Biochemist: A leucine near the start of a helix sits in the middle of the site on this target, an ArnR1-like winged helix-turn-helix domain-containing protein from Candidatus Moranbacteria.

The target sequence is: MSTNRYSRIIAVLADTKRPLSILLLTRRVNERYLKEYAPSLVGGDVKILIAQGFIEIDDKKCFLLTSLGITCSEANGEKDRSNDRFCLV

The starting binder is a nanobody: QVQLVESGGGSVQAGGSLRLSCAASGSTSGIVLMGWYRQAPGKQRELVAAINKLGYTLYADFVKGRFTISRDNAKNTVYLQMNSLKPEDTAVYYCKAEVSIGGSRRDVEKYWGQGTQVTVSS

Structural biologist: Every structure and binding outcome here is a computed prediction, with no measurement behind it. Numbering runs sequentially along each chain and follows no antibody scheme.

Biochemist: What happens with Ala50→Ile and Tyr56→Phe in CDR2, plus Arg105→Val in CDR3?

Structural biologist: Ala50 grazes target Leu68 and Thr71. Tyr56 lies against target Ala51, Gln52 and Gly53, hydrogen bonding to the Ala51 backbone. Arg105 makes a salt bridge with target Glu56 and a backbone hydrogen bond to Ser67. The variant ranks far lower than the start and has no reliable pose. Lost polar bonds may contribute, but no single substitution can be blamed.

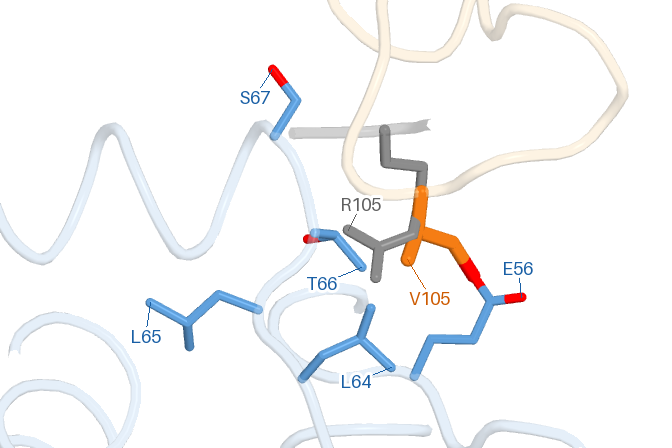
Arg105→Val is shown with the old side chain gray, the new one orange, and target Glu56 and Leu64 through Ser67 blue. Dashes in these pictures mark polar contacts in a single prediction; the discussion ignores those that don't recur across predictions.

Biochemist: And Leu33→Val in CDR1 with Arg106→Phe in CDR3?

Structural biologist: Leu33 rests on target Ser67 and Leu68, while Arg106 only brushes target Leu13, Thr16, Leu64, Leu65 and Ile70. This pair ranks higher and becomes the current lead. Val33 keeps the same partners, and Phe106 settles against target Ala14, Lys17 and Ile70, whose nonpolar portions plausibly suit a ring. Binder Val32 now meets target Ser67, and binder Glu98 hydrogen bonds to target Thr71, though near the like-charged Glu74. Binder Leu47 loses target Thr71, and Tyr56 loses target Ala51.

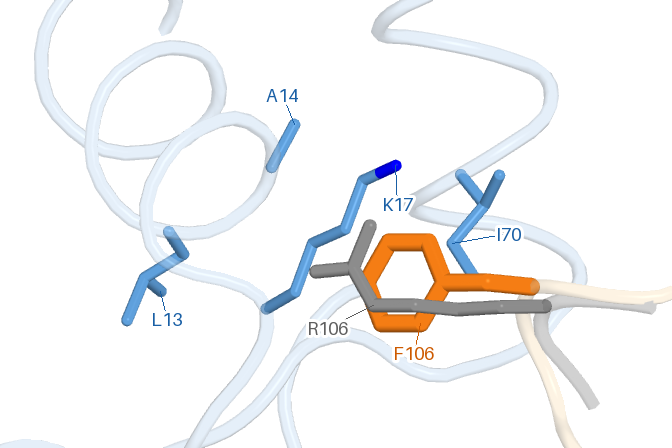
Arg106→Phe is shown with target Leu13, Ala14, Lys17 and Ile70.

Biochemist: What does Phe106→Thr do?

Structural biologist: It removes the ring from target Ala14, Lys17 and Ile70, and the variant ranks lower than the current lead. Thr106 reaches only Ile70, which suggests that covering this patch takes a larger nonpolar side chain.

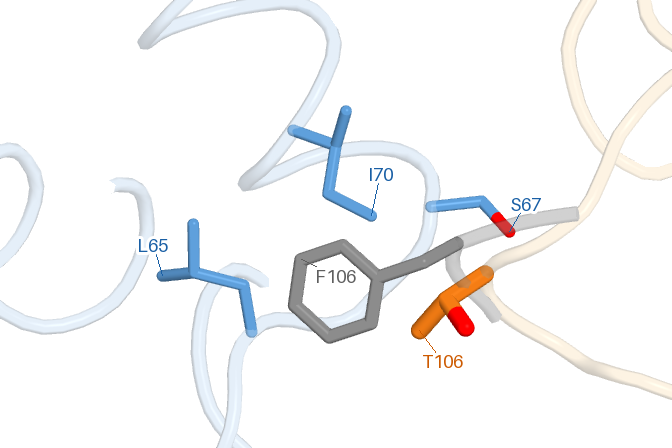
Phe106→Thr appears beside target Leu65, Ser67 and Ile70.

Biochemist: How about Asn52→Trp with Leu58→Ile, both in CDR2?

Structural biologist: Asn52 skims target Leu68, whereas Leu58 nestles among target Phe54, Leu68, Thr71, Cys72 and Cys87. The result ranks far lower, without a dependable pose. Tryptophan may be too bulky, isoleucine may fit poorly, or both.

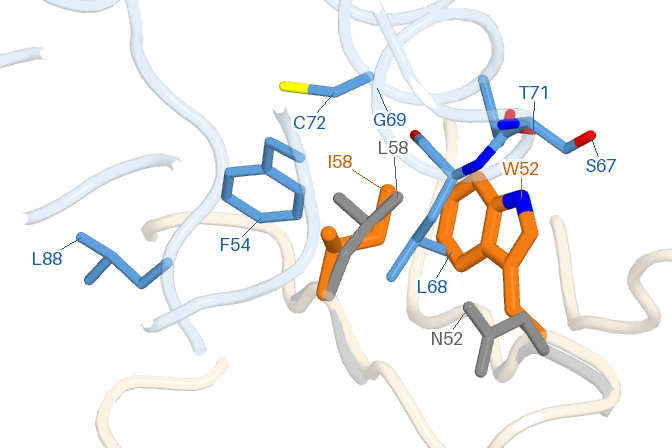
Leu58→Ile and Asn52→Trp are overlaid on the earlier pose near target Phe54, Leu68, Thr71 and Cys72.

Biochemist: What about Tyr56→Ser with Phe106→Asp?

Structural biologist: Tyr56 leans on target Gln52 and Gly53, and Phe106 covers target Ala14, Lys17 and Ile70. This variant ranks far lower. Ser56 only grazes target Gln52, Gly53 and Leu68, and Asp106 hardly reaches Ile70. Packing thins at both positions, and a carboxylate probably suits the nonpolar patch badly.

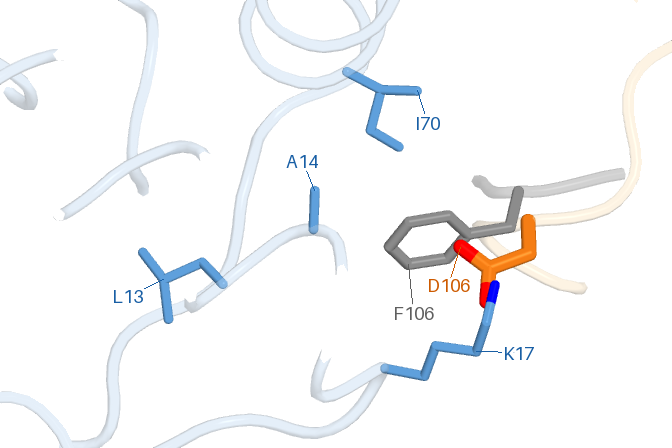
Phe106→Asp is drawn with target Leu13, Ala14, Lys17 and Ile70.

Biochemist: Suppose Val33→Ser comes with Lys96→His and Arg105→Leu in CDR3?

Structural biologist: Val33 sits on target Ser67 and Leu68, and Lys96 lightly touches target Glu74. Arg105 pairs with target Glu56 and lies against Ile70. The combination ranks far lower and cannot be placed with confidence. It gives up a nonpolar contact and two positive charges together, so the cause is unresolved.

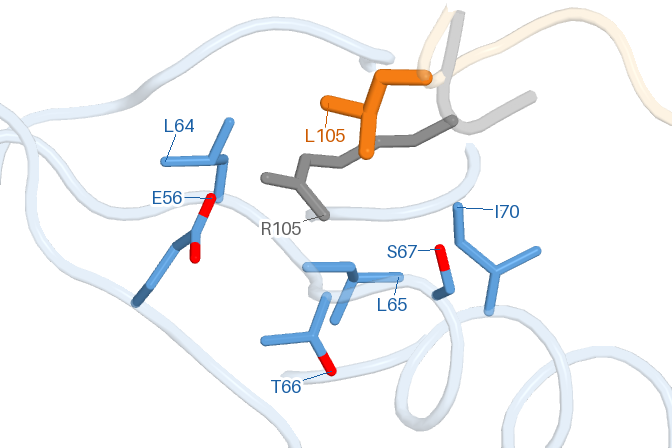
Arg105→Leu is overlaid on the earlier pose near target Glu56, Leu65, Thr66 and Ile70.

Biochemist: How do Val33→Tyr and Asn52→Phe fare?

Structural biologist: Both old residues border target Leu68: Val33 presses on it and on Ser67, while Asn52 just reaches it. The variant ranks far lower, and no trustworthy pose emerges. Two aromatic rings may crowd this end of the helix.

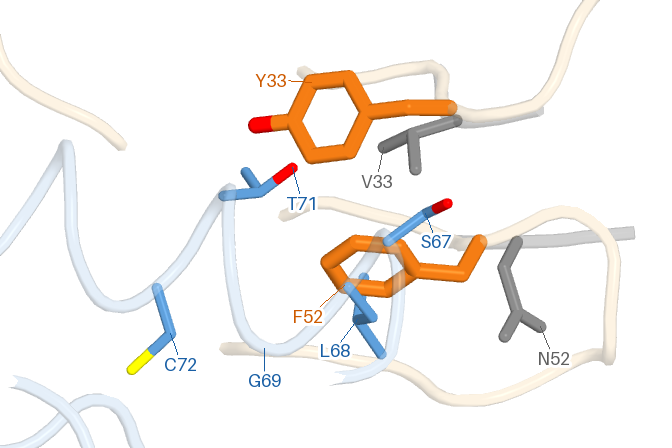
Asn52→Phe and Val33→Tyr are overlaid on the earlier pose near target Ser67, Leu68 and Thr71.

Biochemist: And Thr57→Ala with Leu58→Gln in CDR2?

Structural biologist: Thr57 has only glancing contact with target Gln52, Phe54, Leu68 and Val89, while Leu58 occupies the cluster around target Phe54 and Cys72. Together the substitutions rank far lower, leaving the pose uncertain. A polar amide in that largely hydrophobic cluster seems the likelier cause, though it is not isolated.

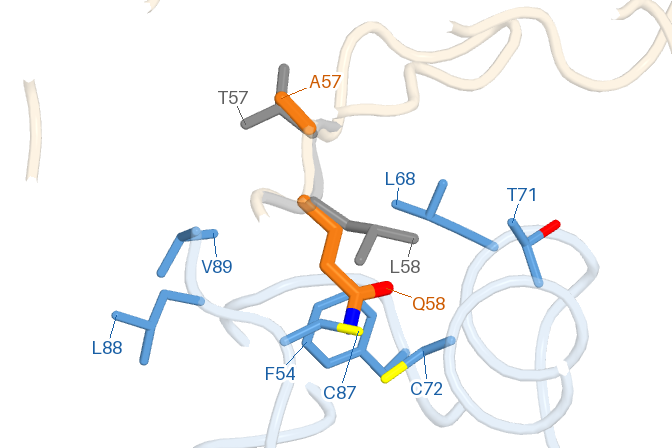
Leu58→Gln and Thr57→Ala are overlaid on the earlier pose near target Phe54, Leu68, Cys72, Cys87 and Val89.

Biochemist: What comes of Tyr56→Asn?

Structural biologist: The tyrosine rests against target Gln52 and Gly53. With asparagine the design ranks higher, making it the current lead. Asn56 touches the same two residues, so the contacts do not explain the gain.

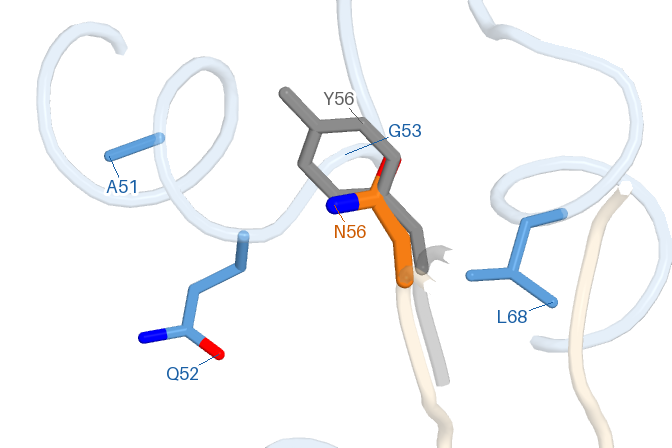
Tyr56→Asn is shown with target Ala51, Gln52, Gly53 and Leu68.

Biochemist: What about Val33→Leu, Asn56→Ser and Arg105→Ala together?

Structural biologist: Val33 contacts target Ser67 and Leu68, and Asn56 target Gln52 and Gly53. Arg105 bridges to target Glu56, hydrogen bonds to the Leu65 backbone, and lies along Leu64, Thr66 and Ile70. The variant ranks about level, so the current lead stays. Leu33 adds target Thr71, Ser56 makes only faint contact, and Ala105 keeps just target Thr66. Binder Leu47 regains target Thr71, while Val32 loses target Ser67 and Glu98 its hydrogen bond. New packing may offset the losses, or the arginine may matter less than its contacts suggest.

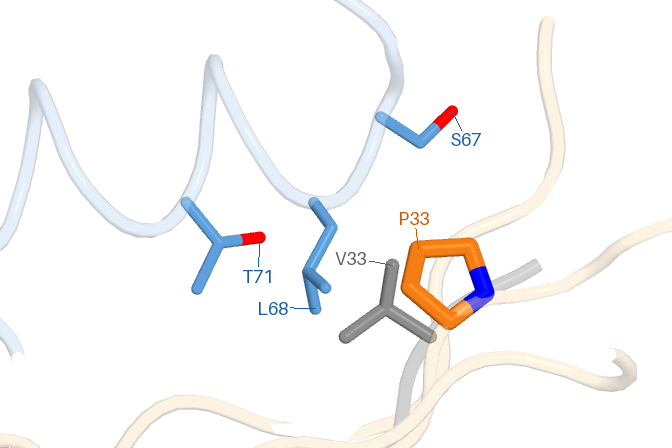
Val33→Pro is shown with target Ser67, Leu68 and Thr71.

Biochemist: And Val33→Pro, which comes just before that triple substitution and starts from the same lead?

Structural biologist: Valine touches both target Ser67 and Leu68. Proline ranks lower. It keeps only Ser67, and binder Glu98 loses its hydrogen bond to target Thr71, although binder Leu47 gains contact there. Losing target Leu68, or constraining the binder's backbone, could account for the drop.

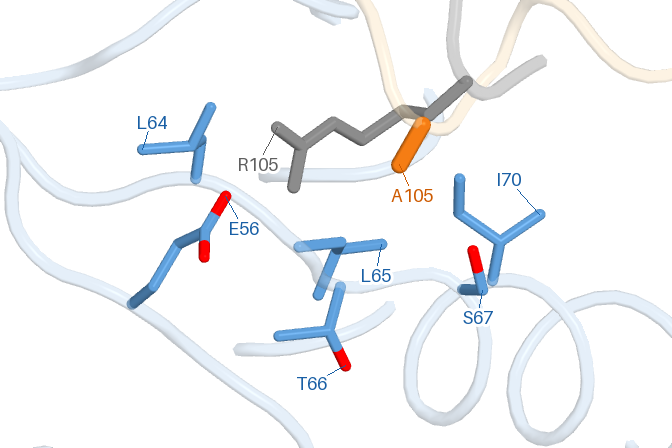
Arg105→Ala, from the triple substitution, is shown with target Glu56, Leu64, Leu65, Thr66 and Ile70.

Biochemist: How does the set Val33→Phe, Thr57→Ile and Leu58→Tyr do?

Structural biologist: Val33 lies on target Ser67 and Leu68, Thr57 skirts the site, and Leu58 sits among target Phe54, Leu68, Thr71, Cys72 and Cys87. It ranks far lower, with no credible pose. The two added rings may overfill spaces that accommodate aliphatic side chains.

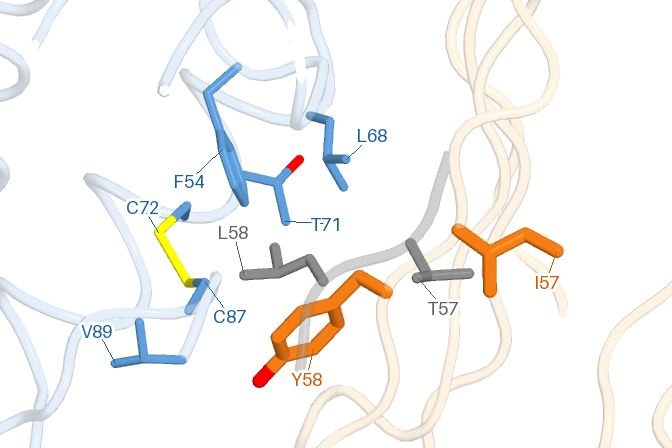
Leu58→Tyr and Thr57→Ile appear with target Phe54, Leu68, Cys72, Cys87 and Val89.

Biochemist: And Val32→Gln, Asn52→Asp and Glu98→Asp, one in each CDR?

Structural biologist: Val32 rests on target Ser67, and Asn52 brushes target Gly53 and Leu68. Glu98 hydrogen bonds to target Thr71, close to Glu74. This variant ranks higher and takes over as the current lead. Gln32 only grazes Ser67, Asp52 remains peripheral, and Asp98 loses the hydrogen bond while staying near Glu74. Binder Asn56 and Arg105 also lose target Gln52 and Leu64, respectively. These contacts do not explain the improvement, and no one substitution can take the credit.

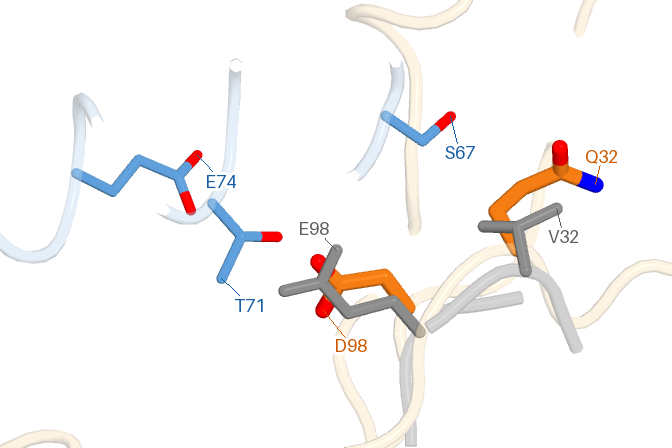
Glu98→Asp and Val32→Gln are drawn with target Ser67, Thr71 and Glu74.

Biochemist: What does Ala50→Phe change?

Structural biologist: Alanine scarcely reaches target Leu68 and Thr71. The ranking is essentially unchanged, and Ala50 stays. Phe50 does pack against Thr71, so there seems to be room for a ring but little benefit.

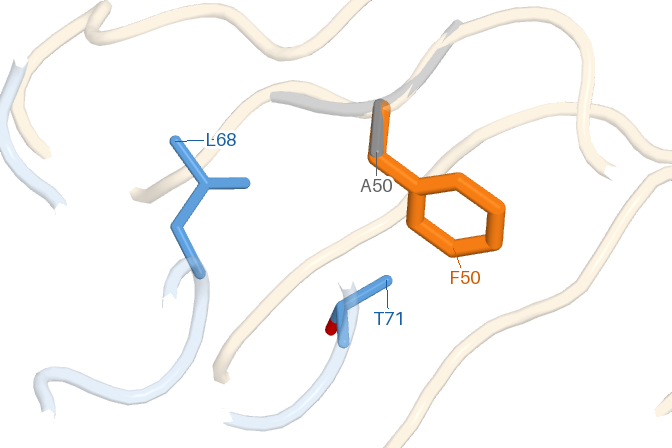
Ala50→Phe appears beside target Leu68 and Thr71.

Biochemist: What about Leu58→Ile by itself?

Structural biologist: Leucine contacts target Phe54, Leu68, Thr71, Cys72 and Cys87. Its isomer ranks lower, despite keeping all those partners. Shape is the likely difference, since branching next to the backbone may fit this cluster less comfortably.

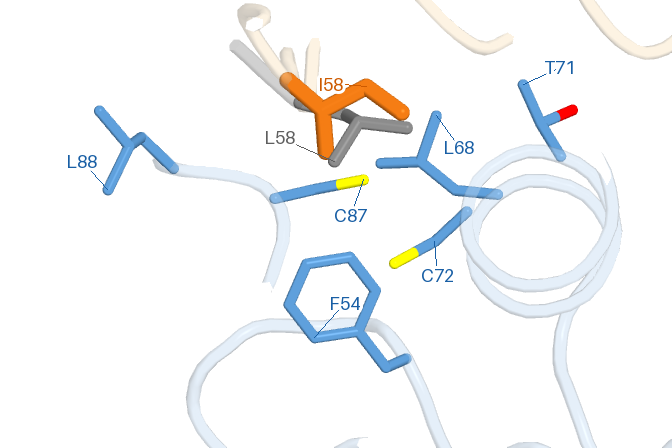
Leu58→Ile is shown among target Phe54, Leu68, Thr71, Cys72 and Cys87.

Biochemist: And Leu58→Tyr with Phe106→Asp?

Structural biologist: Leu58 fills that same cluster, while Phe106 covers target Ala14, Lys17 and Ile70. The pair ranks far lower. Tyr58 retains target Phe54, Cys72 and Cys87 but loses Leu68 and Thr71, and Asp106 has no stable contact. Binder Tyr59 loses target Val89, though Arg105 regains target Leu64. Disturbing both hydrophobic patches probably explains the fall.

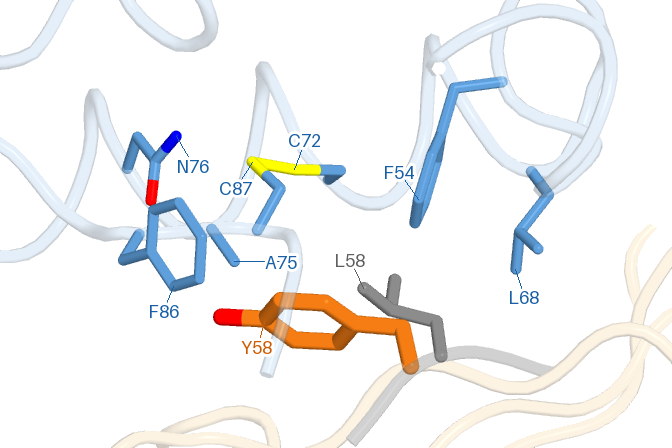
Leu58→Tyr is drawn with target Phe54, Cys72, Ala75, Phe86 and Cys87.

Biochemist: Which design ranks highest overall?

Structural biologist: The one carrying Val32→Gln, Leu33→Val, Asn52→Asp, Tyr56→Asn, Glu98→Asp and Arg106→Phe. It ranks far higher than the start, with moderate confidence in its predicted interface.

Its sequence is: QVQLVESGGGSVQAGGSLRLSCAASGSTSGIQVMGWYRQAPGKQRELVAAIDKLGNTLYADFVKGRFTISRDNAKNTVYLQMNSLKPEDTAVYYCKADVSIGGSRFDVEKYWGQGTQVTVSS

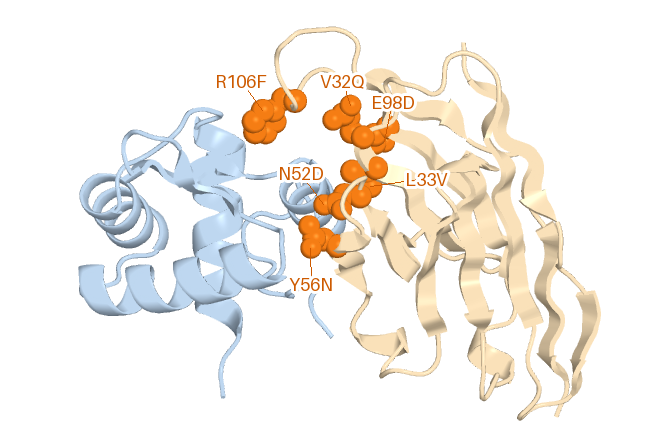
The whole final complex shows the target pale blue and the binder pale orange, with side chains that differ from the start as orange spheres.

Biochemist: So what does this target want from a binder?

Structural biologist: The predictions favor two hydrophobic anchors: binder Leu58 among target Phe54, Leu68, Thr71, Cys72 and Cys87, and binder Phe106 over target Ala14, Lys17 and Ile70. Single substitutions support both. They also favor valine or leucine at binder position 33, against target Ser67 and Leu68, and asparagine over tyrosine at 56.

Around these, binder Leu47 in the framework meets target Ala75, and Tyr59 meets target Val89. Binder Lys96 and Lys110 form salt bridges with target Glu74, and Arg105 with target Glu56, although that arginine may be replaceable.

The predictions disfavor isoleucine at binder position 58, proline at 33 and threonine at 106. Aspartate at 106, glutamine or tyrosine at 58, and aromatic rings at 33 or 52 also look worth avoiding, though that evidence comes only from combined substitutions.